# Mutating a minibinder against a GNAT family acetyltransferase

The target is a GNAT family acetyltransferase from Eubacteriales.

Target sequence: MIQNDDILNMNFYKKEKFTGSYQGMRYLIQKDQEEDAEDENVKHDIFRVTIWPGPYNFASTADDLKSSAVFPFTPEGKEQVVDWLNEQWSARRTEWPGR

Starting binder sequence: MIIVFKLENGKIVYVEKRDPAIYDGNEVYSYPSEAYYFDKNGKVDKILSFGGDIEDTSEEAVLKKIKKYAEYALKYNQ

All structures here are computed, and each outcome reflects a predicted interface score, not a measured affinity.

## The binder's loops and pairing strand

The first mutant, p.Ile54Arg + p.Glu55Gly, scores below the starting design, which remains the parent, the best design so far. Binder Arg54 keeps isoleucine's backbone hydrogen bond to target Arg26, but Gly55 trades backbone pairing with target Asn57 for a bond to Arg26. Binder Asp53 also loses its salt bridge to Arg26, and binder Thr57 leaves target Ser21. Glycine may loosen this loop, although the two mutations cannot be judged separately.

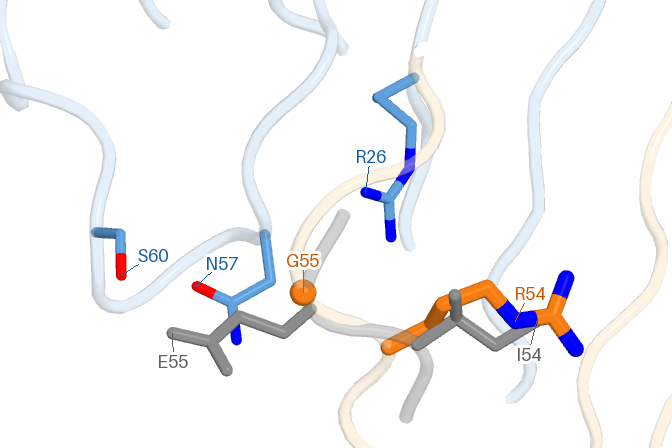
Binder p.Ile54Arg + p.Glu55Gly, with old side chains in gray, new ones in orange and target Arg26, Asn57 and Ser60 in blue. In every panel, a dashed line is a polar contact in that particular model; the text follows the consensus of the predictions, so the two can differ.

With p.Lys46Gly + p.Glu55Arg, the modelled interface deteriorates sharply. In the parent, Lys46 lies on the strand that pairs with the target, where it bonds to the backbone of target Met1, forms a salt bridge with Asp6 and rests against Tyr22. Glycine has no side chain for these tasks, while Arg55 reverses a binder charge near target Arg26. Either could be harmful, but the mutant cannot be placed reliably on the target.

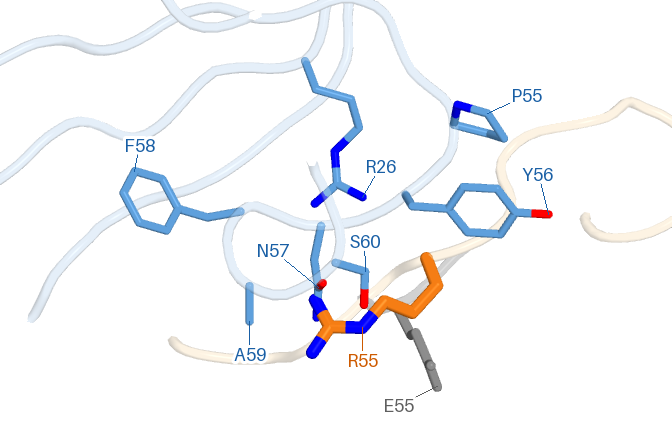
The p.Glu55Arg mutation, overlaid on the parent's pose near target Arg26, Tyr56 and Asn57.

Predicted affinity is higher for p.Ala21Pro + p.Asp24Glu, and both mutations are carried forward. Binder loop position 21 makes no persistent target contact before or after. Glu24, on a binder strand, preserves aspartate's salt bridge to target Lys15, and binder Phe50 gains contact with target Glu16. Proline might stiffen its loop, or the longer acid might reach the lysine more comfortably; neither is tested alone.

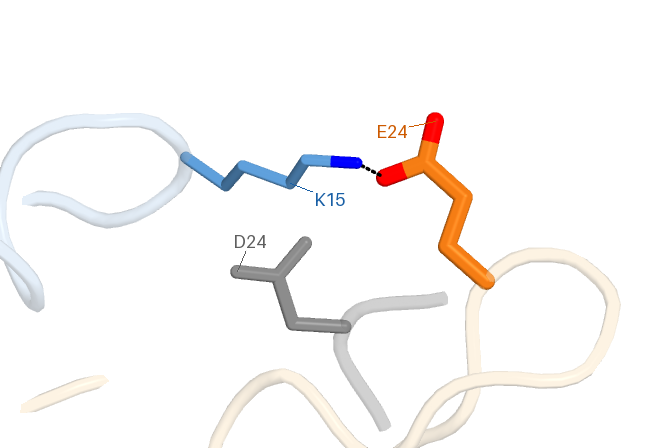
The p.Asp24Glu mutation beside target Lys15, with the old binder overlaid on the new pose.

The p.Val44Trp mutant scores below this new parent. Binder Val44, just ahead of the pairing strand, only grazes target Arg99. Tryptophan brings a backbone hydrogen bond to that residue, but binder Asp45 loses its backbone pairing with target Gln23, and binder Lys46 and Phe50 lose contact with target Tyr22 and Glu16, respectively. Accommodating the large ring probably displaces the start of the strand.

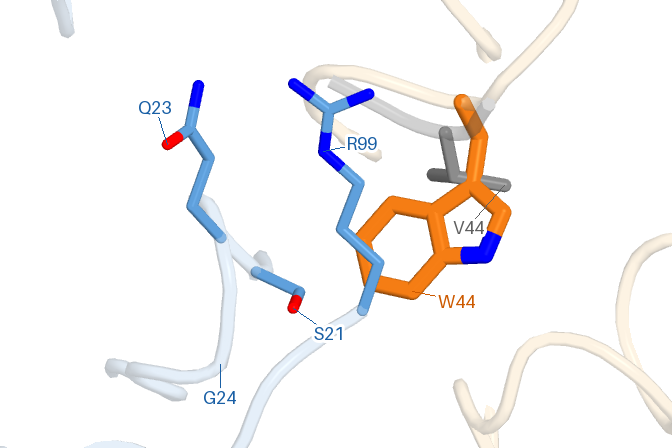
Binder p.Val44Trp with target Ser21, Gln23, Gly24 and Arg99.

For p.Ile47Glu + p.Ser58Met, predicted affinity is far lower. The parent's Ile47 pairs its backbone with target Ser21, and its loop residue Ser58 sits against target Pro55. Glutamate favors strands less than isoleucine does, and methionine needs more room than serine. With no trustworthy model of the mutant complex, both explanations remain open.

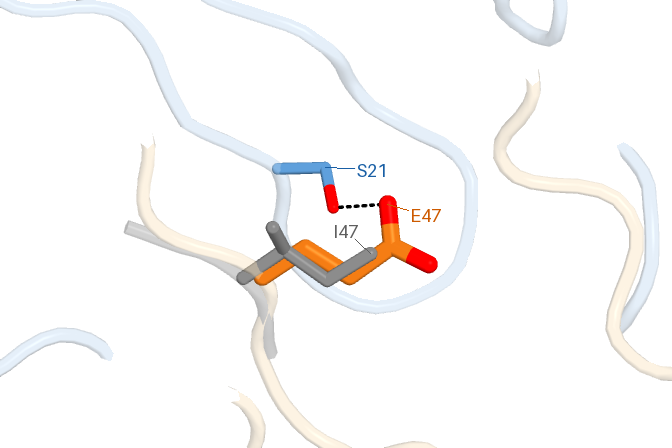
Binder p.Ile47Glu next to target Ser21.

## The hydrophobic patch and the strand's flanks

The modelled interface improves with p.Phe50Pro, which joins the parent. At the end of the binder's pairing strand, proline retains phenylalanine's contacts with target Leu8, Phe12 and Phe18, giving up Glu16. Binder Ser49 and Gly52 gain backbone hydrogen bonds to target Thr19, and binder Tyr31 meets target Leu8. Ser49 no longer packs against Thr19, and binder Asp53 loses its salt bridge. Proline often disrupts strands, but here it may fix a useful turn while still covering the hydrophobic patch.

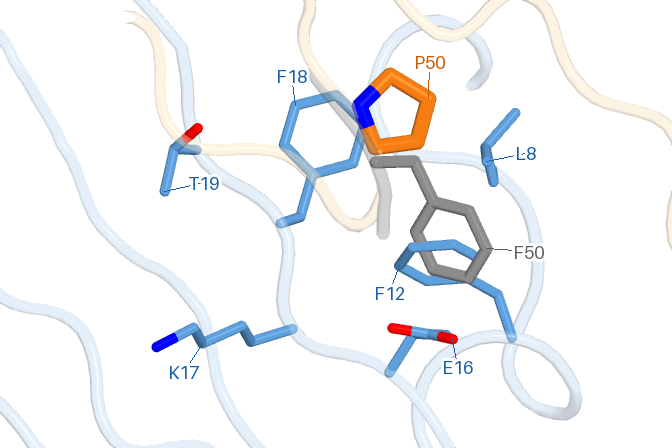
Binder p.Phe50Pro among target Leu8, Phe12, Phe18 and Thr19.

The p.Val44Ile mutant scores level with the parent and is not retained. Both valine and isoleucine now make a backbone hydrogen bond to target Arg99, while farther away binder Glu55 loses one to target Arg26. Position 44 apparently accepts an extra carbon more readily than tryptophan's rings.

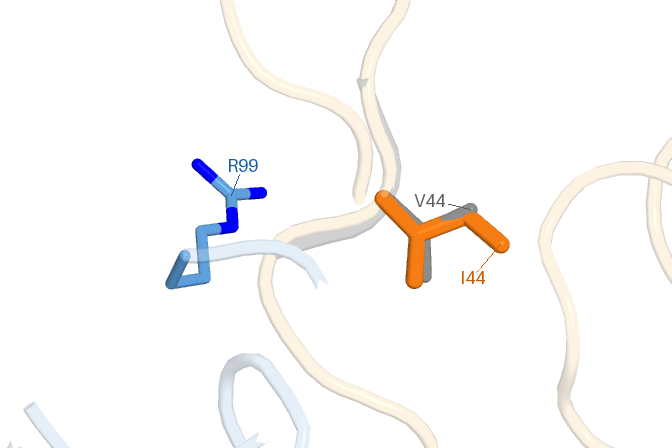
Binder p.Val44Ile beside target Arg99.

Predicted affinity hardly moves with p.Tyr31Met, so tyrosine stays. From a binder loop, Tyr31 touches target Leu8 and Phe12, whereas methionine reaches only Phe12. A flexible nonpolar chain seems to cover enough of this surface to stand in for the ring.

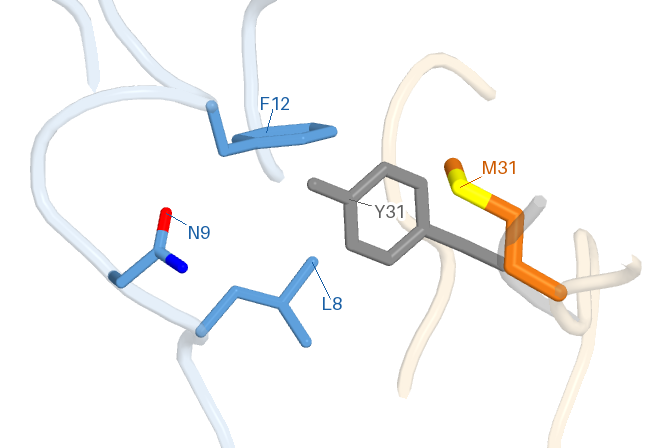
Binder p.Tyr31Met with target Leu8, Asn9 and Phe12.

With p.Pro50Val, the modelled interface deteriorates. Valine contacts target Leu8 and Phe18 but misses Phe12. Binder Ser49 and Gly51 lose backbone hydrogen bonds to target Thr19 and Lys17, respectively, and binder Tyr31 leaves Leu8. New contacts, including those between binder Ser30 and target Glu16, do not compensate. Since valine is also small and nonpolar, proline's advantage probably lies in its ring shape and backbone constraint.

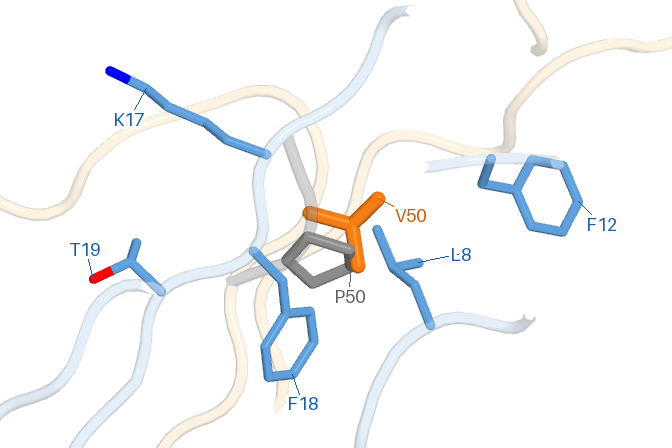
Binder p.Pro50Val among target Leu8, Phe12, Lys17, Phe18 and Thr19.

## The loop against target Pro55 and the binder's tail

The p.Ser58Trp mutant scores far below the parent. Tryptophan still lies against target Pro55, as serine does, but binder Ile47 and Thr57 both lose their packing against target Ser21, and binder Asp53 loses its hydrogen bond to target Asn57. Bulk at this loop position appears to disturb the fit well beyond its immediate neighbors.

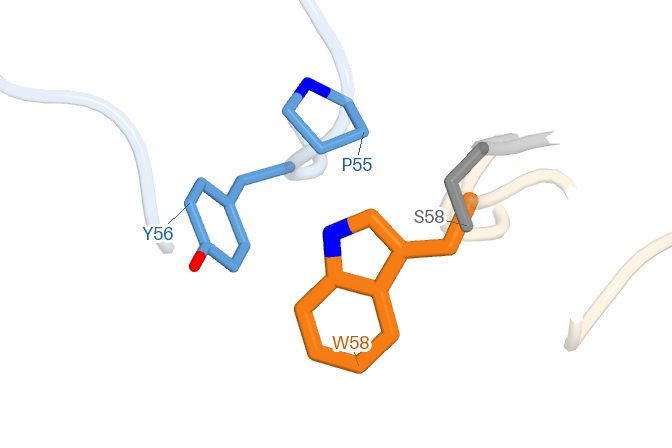
Binder p.Ser58Trp beside target Pro55 and Tyr56.

Predicted affinity is much lower for p.Tyr29Leu + p.Thr57Pro. Binder strand residue Tyr29 hydrogen-bonds to and leans on target Lys15, which leucine scarcely reaches. Binder Thr57 fits against target Ser21 and Arg26 and bonds to the Pro55 backbone through both its own backbone and its hydroxyl. Proline, lacking an amide hydrogen and a hydroxyl, keeps none of these contacts, and the loop's bonds to target Asn57 rearrange. Either mutation could account for the decline.

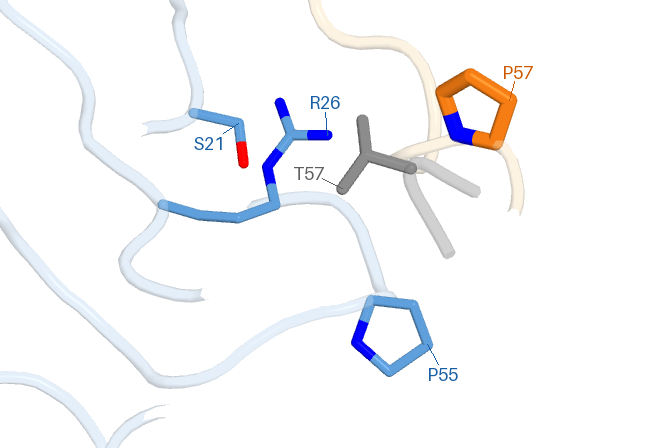
Binder p.Thr57Pro with target Ser21, Arg26 and Pro55.

The p.Asn77Gln mutant scores above the parent and replaces it. Neither amide, in the binder's C-terminal tail, makes lasting contact with the target. The only interface difference is that binder Lys46 stops packing against target Asp6, so the contacts do not explain the gain.

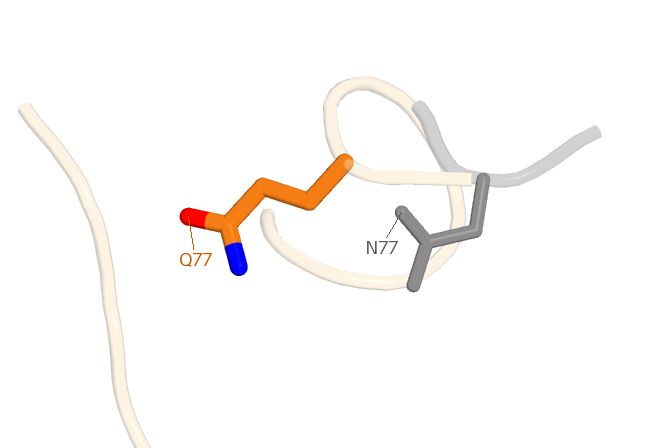
The p.Asn77Gln mutation, with the old binder overlaid on the new pose and no target residue near enough to draw.

The pair p.Thr57Tyr + p.Ser58Ile lowers predicted affinity. Binder Tyr57 adds contact with target Gly20 and keeps the backbone pairing with Pro55, but lacks threonine's side-chain hydrogen bond. Binder Ile58 reaches target Tyr56 as well as Pro55. Around target Thr19, new packing replaces backbone hydrogen bonds from binder Ser49 and Gly52. Broader contact may be a poor exchange for these bonds, though neither mutation's share is known.

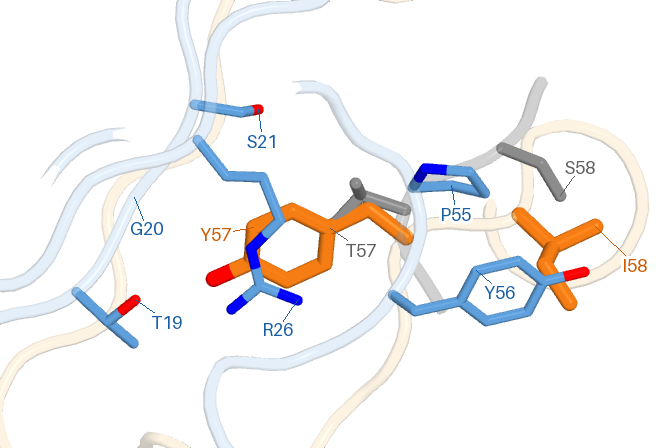
Binder p.Thr57Tyr + p.Ser58Ile with target Gly20, Ser21, Arg26, Pro55 and Tyr56.

## Side chains along and beside the pairing strand

The modelled interface holds steady with p.Leu48Asn + p.Ile54Leu, and the parent is kept. Binder Asn48 preserves leucine's packing against target Asp6 and Phe18 and adds a hydrogen bond to Asp6, plausibly suiting a site that is partly polar. Binder Leu54 maintains the backbone bond to target Arg26. Gains at binder Lys43 and Lys46 accompany losses at Asp53 and Thr57.

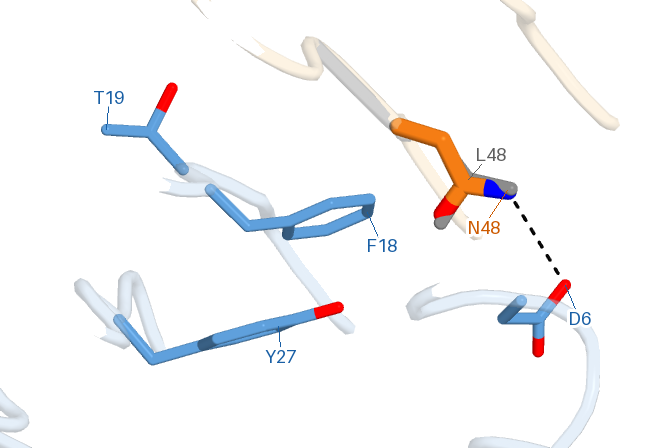
Binder p.Leu48Asn among target Asp6, Phe18, Thr19 and Tyr27.

The charge reversal p.Asp45Lys leaves predicted affinity about the same and is not adopted. At the start of the binder strand, lysine keeps the backbone pairing with target Gln23 and replaces aspartate's side-chain hydrogen bond with packing. Meanwhile, binder Asp53 exchanges its hydrogen bond to target Asn57 for a salt bridge with Arg26.

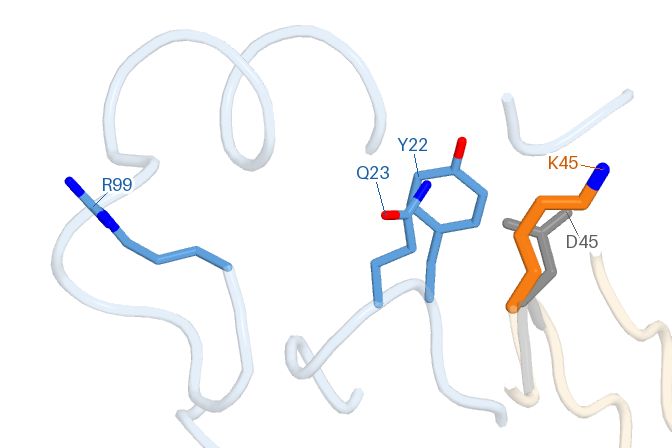
Binder p.Asp45Lys with target Tyr22, Gln23 and Arg99.

The p.Asp45Glu mutant scores on a par with the parent, so aspartate remains. Like lysine, glutamate rests against target Gln23 and keeps the backbone pairing without the side-chain bond. The tolerance of either charge suggests that binder position 45 contributes mainly through its backbone.

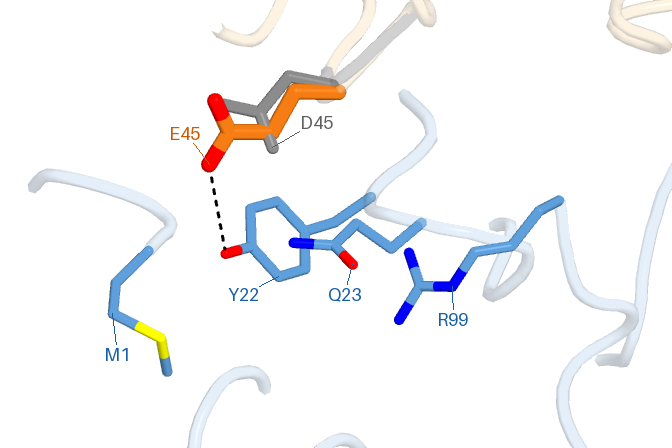
Binder p.Asp45Glu with target Met1, Tyr22, Gln23 and Arg99.

With p.Leu48Pro, the modelled interface deteriorates severely. Binder Leu48 lies against target Asp6 and Phe18, between binder residues 47 and 49, which pair with the target's backbone. The prediction yields no dependable binding mode for the mutant. A proline in mid-strand probably distorts the extended shape needed for pairing, a demand that may be weaker at the strand's end.

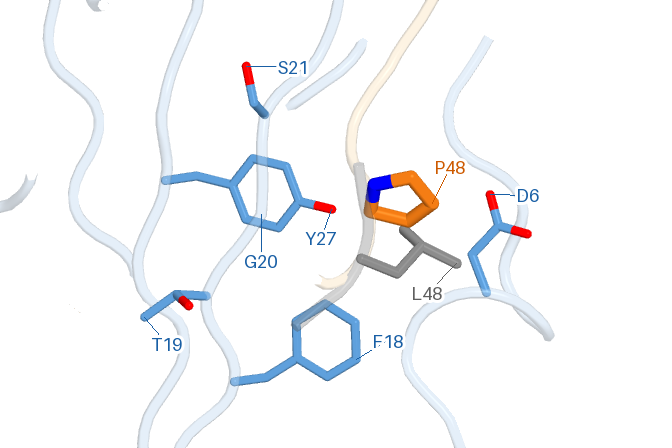
The p.Leu48Pro mutation, overlaid on the parent's pose near target Asp6, Phe18, Thr19 and Ser21.

Predicted affinity is essentially unchanged by p.Tyr31Phe, and the parent stands. Phenylalanine contacts target Leu8 and Phe12 just as tyrosine does. Together with the methionine mutant, this suggests that binder position 31 supplies nonpolar surface and can do without the hydroxyl.

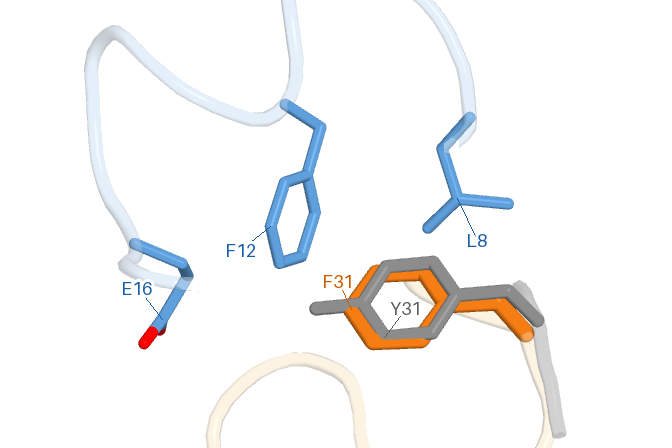
Binder p.Tyr31Phe beside target Leu8, Phe12 and Glu16.

## The interface as a whole

The best design carries p.Ala21Pro + p.Asp24Glu + p.Phe50Pro + p.Asn77Gln. It scores far above the starting binder, and its interface is predicted with confidence.

Final binder sequence: MIIVFKLENGKIVYVEKRDPPIYEGNEVYSYPSEAYYFDKNGKVDKILSPGGDIEDTSEEAVLKKIKKYAEYALKYQQ

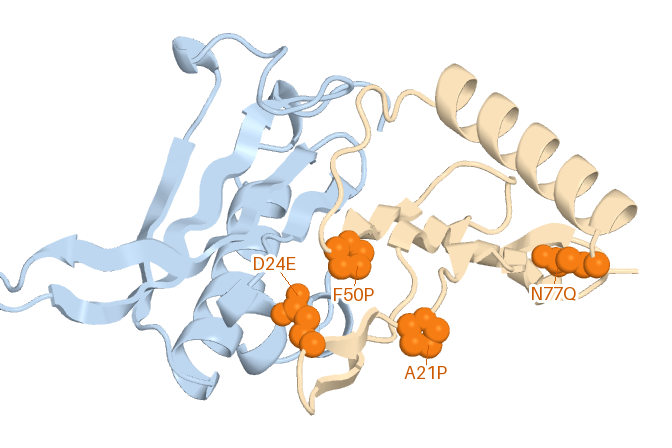
The whole final complex, with the target in pale blue, the binder in pale orange and side chains that differ from the start as orange spheres.

The predictions favor a binder whose residues 45, 47, 49 and 51 pair through the backbone with target Gln23, Ser21, Thr19 and Lys17. Against the target's Leu8, Phe12 and Phe18 patch, they prefer proline at binder position 50, supported by tyrosine, phenylalanine or methionine at 31. Binder position 45 accepts either charge, and 48 appears to accept asparagine as well as leucine. The favored models also match binder Lys46 with target Asp6, and an acid at binder position 24 with target Lys15.

In the binder loop that follows, the predictions favor backbone bonds to target Arg26, Asn57 and Pro55, with small side chains at binder Thr57 and Ser58. They disfavor tryptophan at binder position 44 or 58, proline at 48, and valine in place of Pro50. Binder Tyr29, Lys46, Ile47, Glu55 and Thr57 are prudently kept, although the evidence against changing them comes only from double mutants.